The target is a DUF1858 domain-containing protein from an Elusimicrobiota bacterium.

Target sequence: MEEKIINPDWTLFEILEKYPQAENVLYSLGFAGVKNPVMKNTHARIMTLRKGCSHLGIEEKKVKEELEKAGFKISF

Starting nanobody, numbered sequentially along the chain: QVQLQESGGGLVQAGGSLRLSCVASGRSISELVMVWFRQAPGKERKFVAAILDEDTKYAESVKGRFTISRDNAKNTVHLQMNSLKPEDTAVYYCHSIIIETLDYYWGKGTQVTVSS

Folding the sequences together gives this model.
């Protein structure tokens, strides 16, 4: 049973605070700031996953697929 | 390349208000995360407020007193500071982060001094 639900309107900081194991998946999808300590304390605290997809041109379908492969659930 | 110019600092009595401005050039502020930091003498720079699109975030110490806003037509971000306290005394820095590249830039700072 899958119990790891990510809300796409959480900030990247909130996602990583709740699910640190999502860091590598998000990084590989193009969310480069999740591994940068400076950006974690500024950019990641205001950037939501949904907004990051829009601003960075990352497909929500791709994000959903990769997160689900890693054991998370997400609905955009 | 982003250049940032702060203005609006000064001396004000406790309880007063100031409005800081940060004019960006080189990129539209719609492509940037815009942030205010402050640095009190002898201390490290501390986060004050950030704006991205319609979303804002504030340090707990300024919530309810400070408001960050932007004017896209003038490529300017503002920090409205109300109910100022002596502990708000600091150099206030405008900081920007390019969303796509995560390159970042700092302004020169503007002094805010709140007398008791």
């Amino acid at each position: 049973m899958e119990e790891k639900i990510i809300n796409p309107d959480w900030t990247l900081f909130e996602i990583l605070e709740k699910y640190p194991q999502a860091e590598n998946v998000l990084y590989s999808l193009g969310f480069a700031g999740v591994k940068n300590p400076v950006m974690k304390n500024t950019h990641a605290r205001i950037m939501t996953l949904r907004k990051g997809c829009s601003h960075l041109g990352i497909e929500e379908k791709k994000v959903k697929e990769e997160l689900e492969k890693a054991g998370f659930k997400i609905s955009f | 390349q982003v250049q940032l110019q702060e203005s609006g600092g000064g001396l004000v009595q406790a309880g007063g208000s100031l409005r800081l401005s940060c004019v960006a050039s080189g990129r539209s502020i719609s492509e940037l995360v815009m942030v205010w930091f402050r640095q009190a003498p002898g201390k490290e720079r501390k986060f004050v407020a950030a704006i991205l699109d319609e979303d804002t975030k504030y340090a707990e110490s300024v919530k309810g007193r400070f408001t960050i806003s932007r004017d896209n037509a003038k490529n300017t971000v503002h920090l409205q500071m109300n109910s100022l306290k002596p502990e708000d005394t600091a150099v206030y820095y405008c900081h920007s982060i390019i969303i796509e590249t995560l390159d970042y830039y700092w302004g020169k700072g503007t002094q805010v001094t709140v007398s008791s």

All structures and effects on binding here come from a structure prediction model, so they are plausible estimates and not measurements.

## Trial 1: K57→D, L102→I, Y104→F

The starting nanobody is the first parent, meaning the best design so far. It receives K57→D in CDR2, with L102→I and Y104→F in CDR3. It has no reliable placement on the target, so the old residues have no assignable contacts. The ranking hardly moves. The variant's placement is also uncertain, and the parent stays.

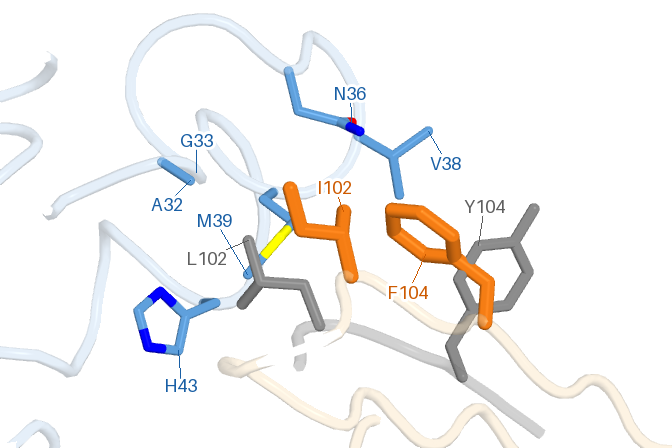
L102→I and Y104→F with target V38, M39 and H43; old side chains are gray, new ones orange and target residues blue. Here and below, any dashes link polar atoms that lie close in one sampled model; the text counts only contacts that most of the models share.

## Trial 2: K57→R

K57→R exchanges a lysine with no known partners for another positive residue. The substitution is predicted to be tolerated, without gain, and is not kept. Arginine alone does not settle the nanobody on the target.

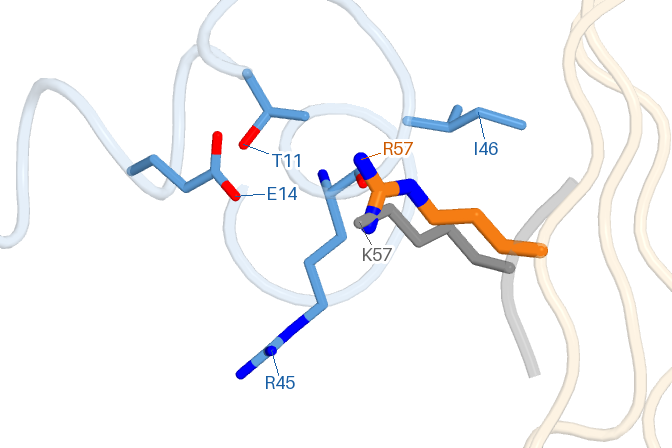
K57→R with target T11, E14, R45 and I46.

## Trial 3: L52→H

L52→H puts a polar ring in place of a CDR2 leucine whose contacts are undefined. The variant ranks worse. Neither design docks convincingly, so contacts cannot explain the difference.

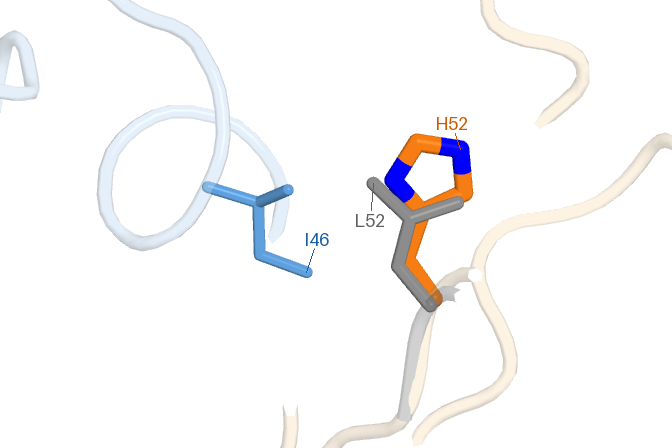
L52→H with target I46, the old binder superimposed on the new pose.

## Trial 4: V33→I, V35→I, D53→E

V33→I and V35→I in CDR1 and D53→E in CDR2 each add one carbon to a residue with no established contacts. The predicted effect is positive, and this design becomes the parent.

A defined interface now appears. Binder I33 rests against target H43 and I46, and binder I35 against target T42. Binder E53 forms a salt bridge with target K51 and a hydrogen bond to target H55. The larger side chains probably reach surfaces that the smaller ones miss, although the gain cannot be assigned to any one substitution.

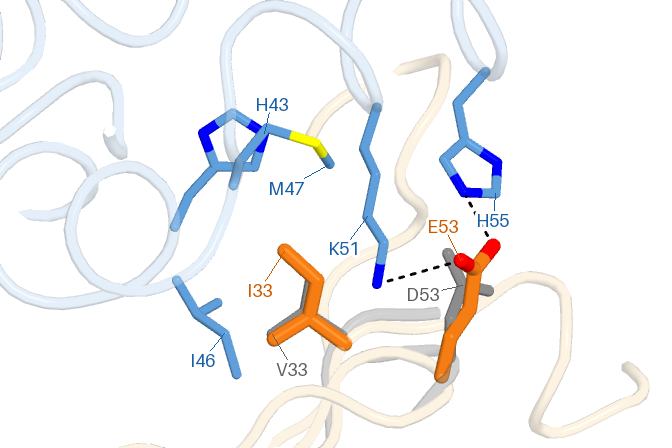
D53→E and V33→I with target H43, I46, K51 and H55.

## Trial 5: I33→L, E53→G, I97→D

I33→L reshapes the side chain against target H43 and I46, and E53→G removes the partner of target K51 and H55. In CDR3, I97→D puts a charge where isoleucine meets target M39, T42 and H43. The design ranks far worse and loses its defined placement. A lost salt bridge and the cost of burying a carboxylate are both plausible causes.

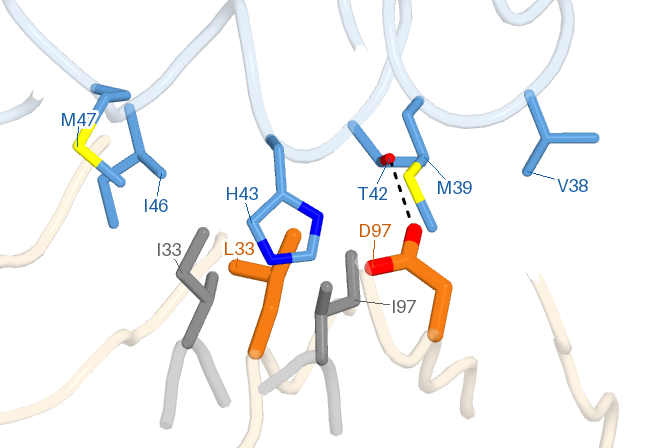
I97→D and I33→L with target M39, T42, H43 and I46.

## Trial 6: E53→Q

E53→Q turns the acid that pairs with target K51 and H55 into a neutral amide. This is predicted to be severely damaging, and no dependable pose remains. Glutamine has about the same reach and can still form hydrogen bonds, so the missing ingredient is probably the negative charge opposite the lysine.

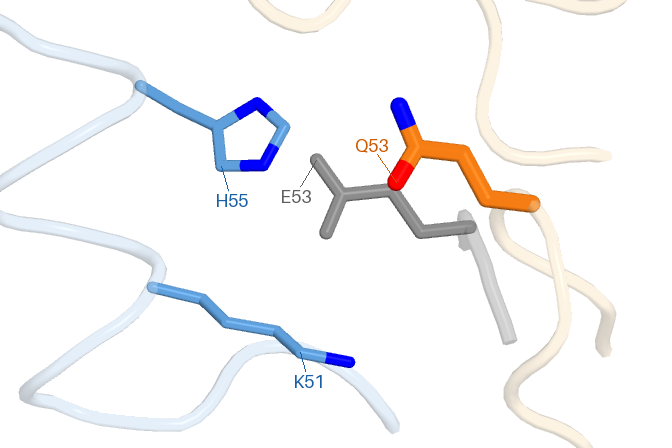
E53→Q with target K51 and H55.

## Trial 7: I33→E, L52→V, E100→T

I33→E brings an acid to target H43 and I46, and L52→V shortens the side chain lying on target I46 and M47. E100→T replaces a residue that only grazes target H55 and L56. The variant ranks worse, with its position on the target unresolved. A charge beside a hydrophobic patch and reduced coverage of that patch may both contribute.

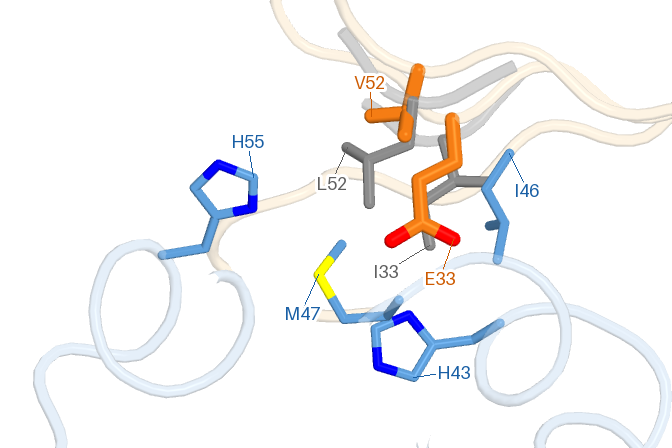
I33→E and L52→V with target H43, I46, M47 and H55.

## Trial 8: A50→G, L52→G, K57→R

A50→G, L52→G and K57→R all alter residues that touch target I46. Binder L52 also meets target M47, and binder K57 forms a salt bridge with target E14. The predicted effect is strongly negative, and the new contacts cannot be trusted. The glycines remove nonpolar surface and may loosen CDR2, which could mask whatever the arginine does.

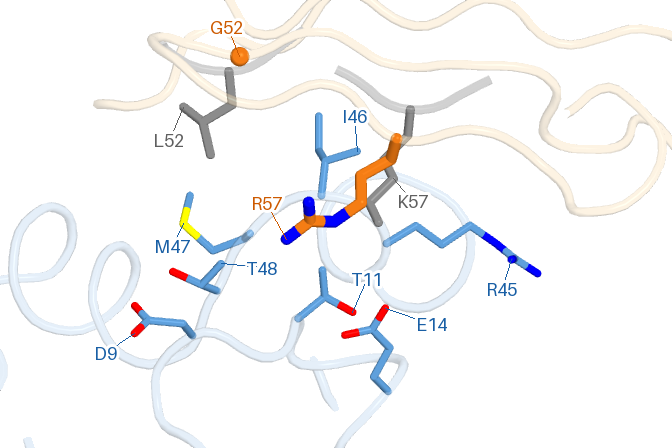
K57→R and L52→G with target D9, E14, I46 and M47.

## Trial 9: I33→N, I35→V, E53→Y

I33→N makes the contact with target H43 and I46 polar, I35→V trims the one with target T42, and E53→Y offers target K51 and H55 an aromatic ring. The combination ranks far below the parent and has no clear binding mode. Losing the charge at 53 might suffice, as in trial 6, and poorer CDR1 packing may add to it.

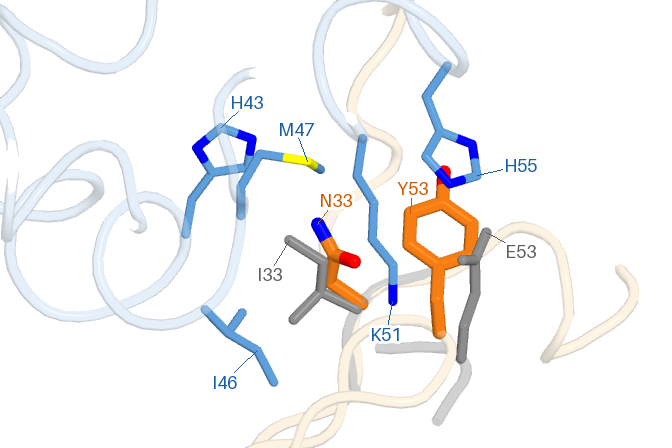
E53→Y and I33→N with target H43, I46, K51 and H55, the variant superimposed on the parent's pose.

## Trial 10: L102→A

Binder L102 lies against target M39 and H43, and L102→A cuts its side chain to a methyl group. The substitution is predicted to be highly damaging. The pose becomes uncertain, suggesting that CDR3 needs bulk here to cover the methionine and the histidine ring.

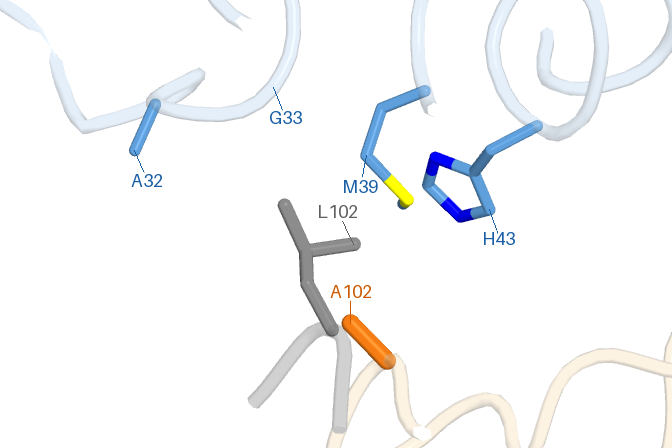
L102→A with target A32, G33, M39 and H43.

## Trial 11: L52→S

L52→S replaces the leucine on target I46 and M47 with a small polar residue. This design ranks far worse and cannot be placed reliably. Serine is probably too short and too polar for those hydrophobic side chains. Histidine, valine and glycine at 52 also occur in poorer designs, consistent with a need for leucine's size and nonpolar character together.

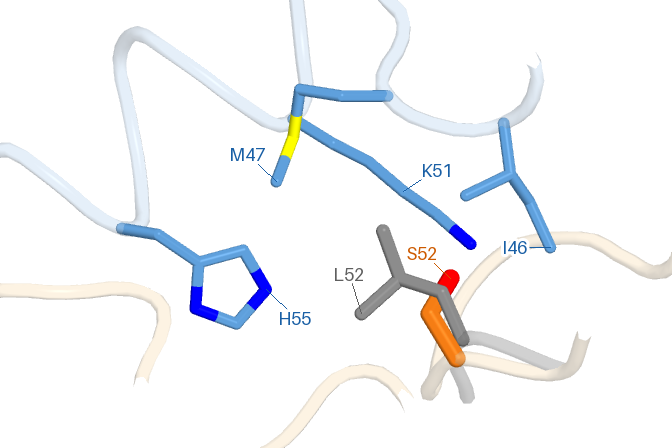
L52→S with target I46, M47, K51 and H55, the variant overlaid on the parent's pose.

## Trial 12: I51→M, E54→Y, I97→R

I51→M and E54→Y change residues in marginal contact with target I46 and K51, respectively. I97→R introduces a long cation at target M39, T42 and H43. Together they have a large negative predicted effect and leave no well-defined interface. Fitting arginine into a packed site is a likely difficulty, but it is not tested alone.

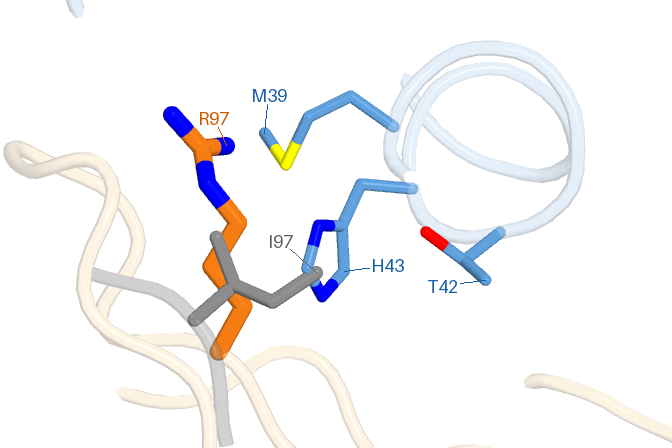
I97→R with target M39, T42 and H43.

## Trial 13: I51→T, K57→R, L102→F

I51→T alters a residue that skims target I46, and K57→R changes the one that pairs with target E14 and leans on I46. L102→F presents a ring to target M39 and H43. The design ranks far better, and all three substitutions pass into the new parent.

Binder R57 keeps the salt bridge, lies along target T11, E14 and I46, and adds a hydrogen bond to the backbone of target D9. Binder T51 and F102 keep their predecessors' partners, while binder Y104 loses contact with target M39. Arginine's broad guanidinium group offers an attractive explanation, though the other substitutions may share the credit. Its lack of effect in trial 2 suggests that any benefit depends on the surrounding residues.

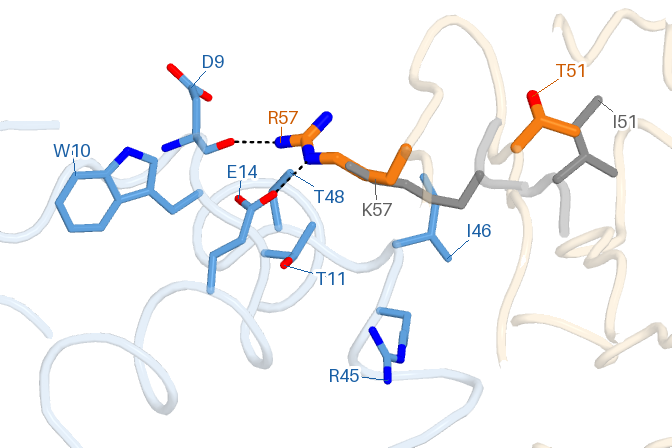
K57→R and I51→T with target D9, T11, E14 and I46.

## Trial 14: Y104→D

Y104→D places an acid where the parent's tyrosine has no consistent target contact. The substitution is predicted to be damaging. Binder D104 just brushes target V38, and binder F102 gains contact with target G33. These contacts do not explain the decline; the tyrosine may help support the CDR3 loop.

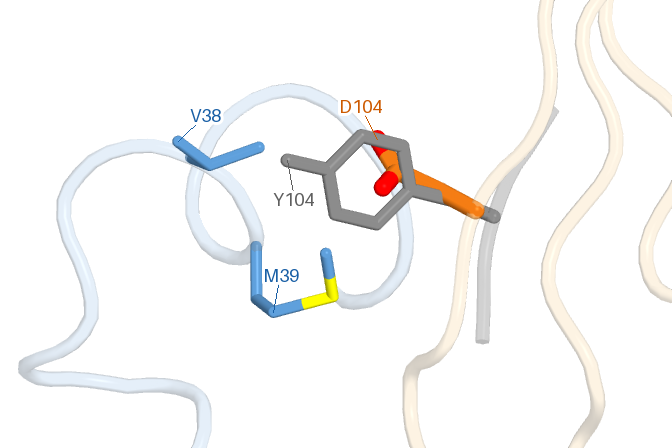
Y104→D with target V38 and M39.

## Trial 15: I97→T

In the current parent, I97 touches target T42 and H43. I97→T keeps a branched side chain but makes it smaller and more polar. The change is predicted to be advantageous and is carried forward.

Binder T97 now sits against target M39. Nearby, binder F102 gains contact with target A32 and G33, and binder Y104 with target V38. A smaller, uncharged residue may let CDR3 settle more closely, a reading that also fits the poor designs containing aspartate or arginine here.

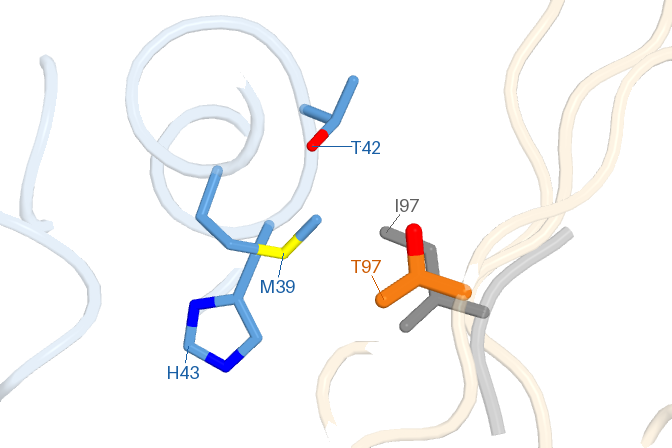
I97→T with target M39, T42 and H43.

## Trial 16: E53→F

E53→F puts a nonpolar ring in place of the glutamate that bonds with target K51 and H55. The variant ranks far worse. Phenylalanine still touches both residues, but the salt bridge and hydrogen bond are gone, and binder T97 loses contact with target M39. Covering this site apparently cannot replace complementing its charge.

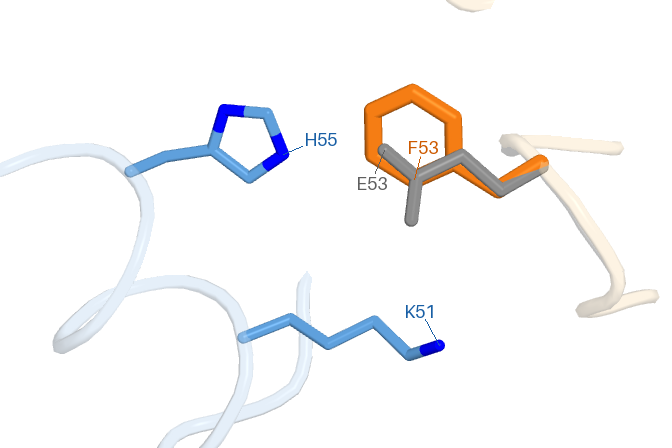
E53→F with target K51 and H55.

## Trial 17: I35→V, E53→D, T97→I

Three starting residues return: I35→V at target T42, E53→D at target K51 and H55, and T97→I at target M39. The predicted effect is sharply negative, and the docking becomes unreliable. Aspartate keeps the charge but may lack the reach. It cannot take all the blame, since the variant also trims position 35 and undoes the substitution from trial 15.

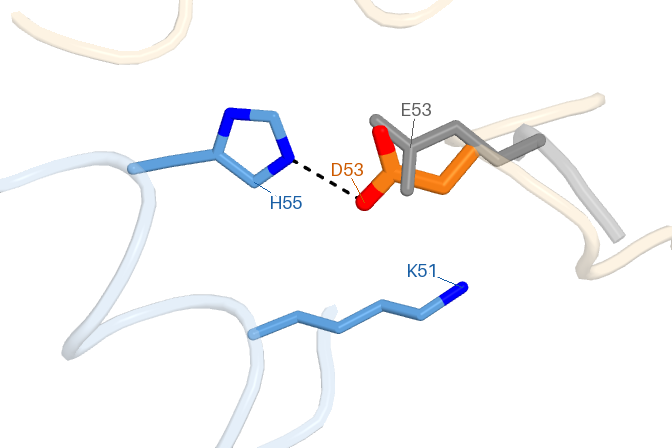
E53→D with target K51 and H55.

## Trial 18: T56→V

T56→V swaps a hydroxyl for a methyl group on a CDR2 residue that lightly touches target I46. The variant ranks about level with the parent, which is retained. Valine makes the same glancing contact, so polarity here seems to matter little.

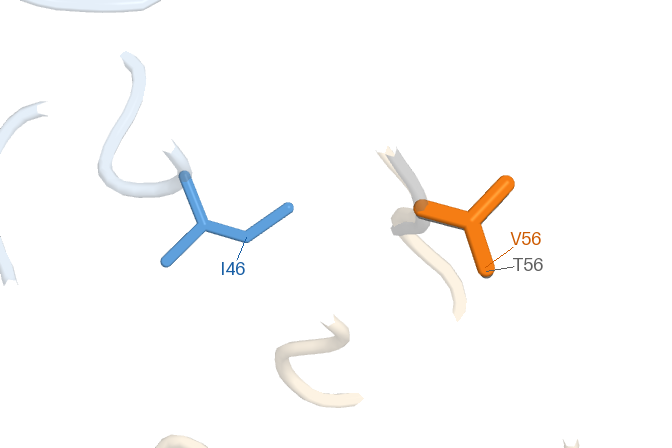
T56→V with target I46.

## Trial 19: I35→G

I35→G removes the side chain resting on target T42. This is predicted to be very damaging. Glycine makes no lasting contact, and binder R57 no longer lies closely against target E14. Binder W106 now meets target T42, but apparently cannot make up for the gap the isoleucine leaves.

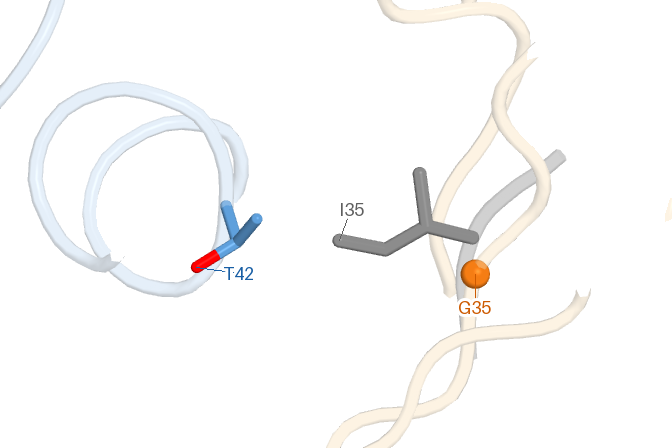
I35→G with target T42.

## The resulting design

The best design is the one from trial 15, carrying V33→I, V35→I, I51→T, D53→E, K57→R, I97→T and L102→F. It ranks far better than the start and has a confidently predicted interface.

Final sequence: QVQLQESGGGLVQAGGSLRLSCVASGRSISELIMIWFRQAPGKERKFVAATLEEDTRYAESVKGRFTISRDNAKNTVHLQMNSLKPEDTAVYYCHSTIIETFDYYWGKGTQVTVSS

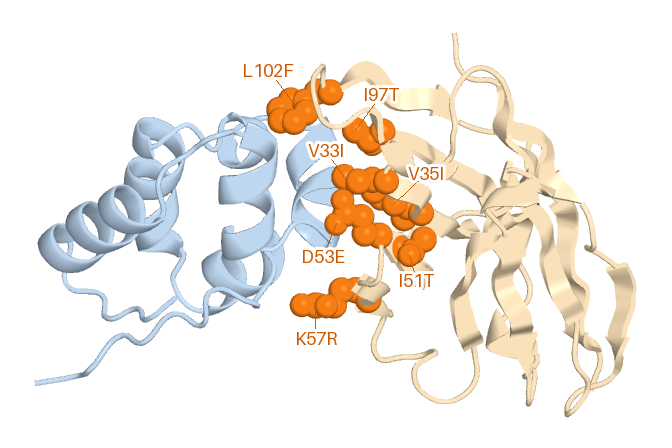
The whole final complex, with the target pale blue, the binder pale orange and the side chains that differ from the start as orange spheres.

## What this target wants

The predictions favor nonpolar coverage of the target's surface from M39 to M47. Binder I35 covers target T42, I33 covers H43 and I46, and L52 covers I46 and M47. Binder A50 adds to the contact with target I46, while framework F37 meets target N41 and T42, and framework F47 meets target R45.

Around this patch, they favor complementary charges. The clearest case is glutamate at binder position 53, facing target K51 and H55, with binder E54 and D55 also pairing with that lysine. Arginine at binder position 57 suits target E14 and the D9 backbone, although its predicted benefit appears only alongside other substitutions.

In CDR3, they favor a small, uncharged threonine at 97 and a bulky hydrophobic residue at 102, both against target M39. Tyrosine at 104 is preferred to aspartate.

The changes most clearly predicted to weaken binding are removing the charge at 53 and putting very small residues at 35, 52 or 102. Polar residues at 33 and charged ones at 97 also look best avoided, though that evidence comes only from combined substitutions.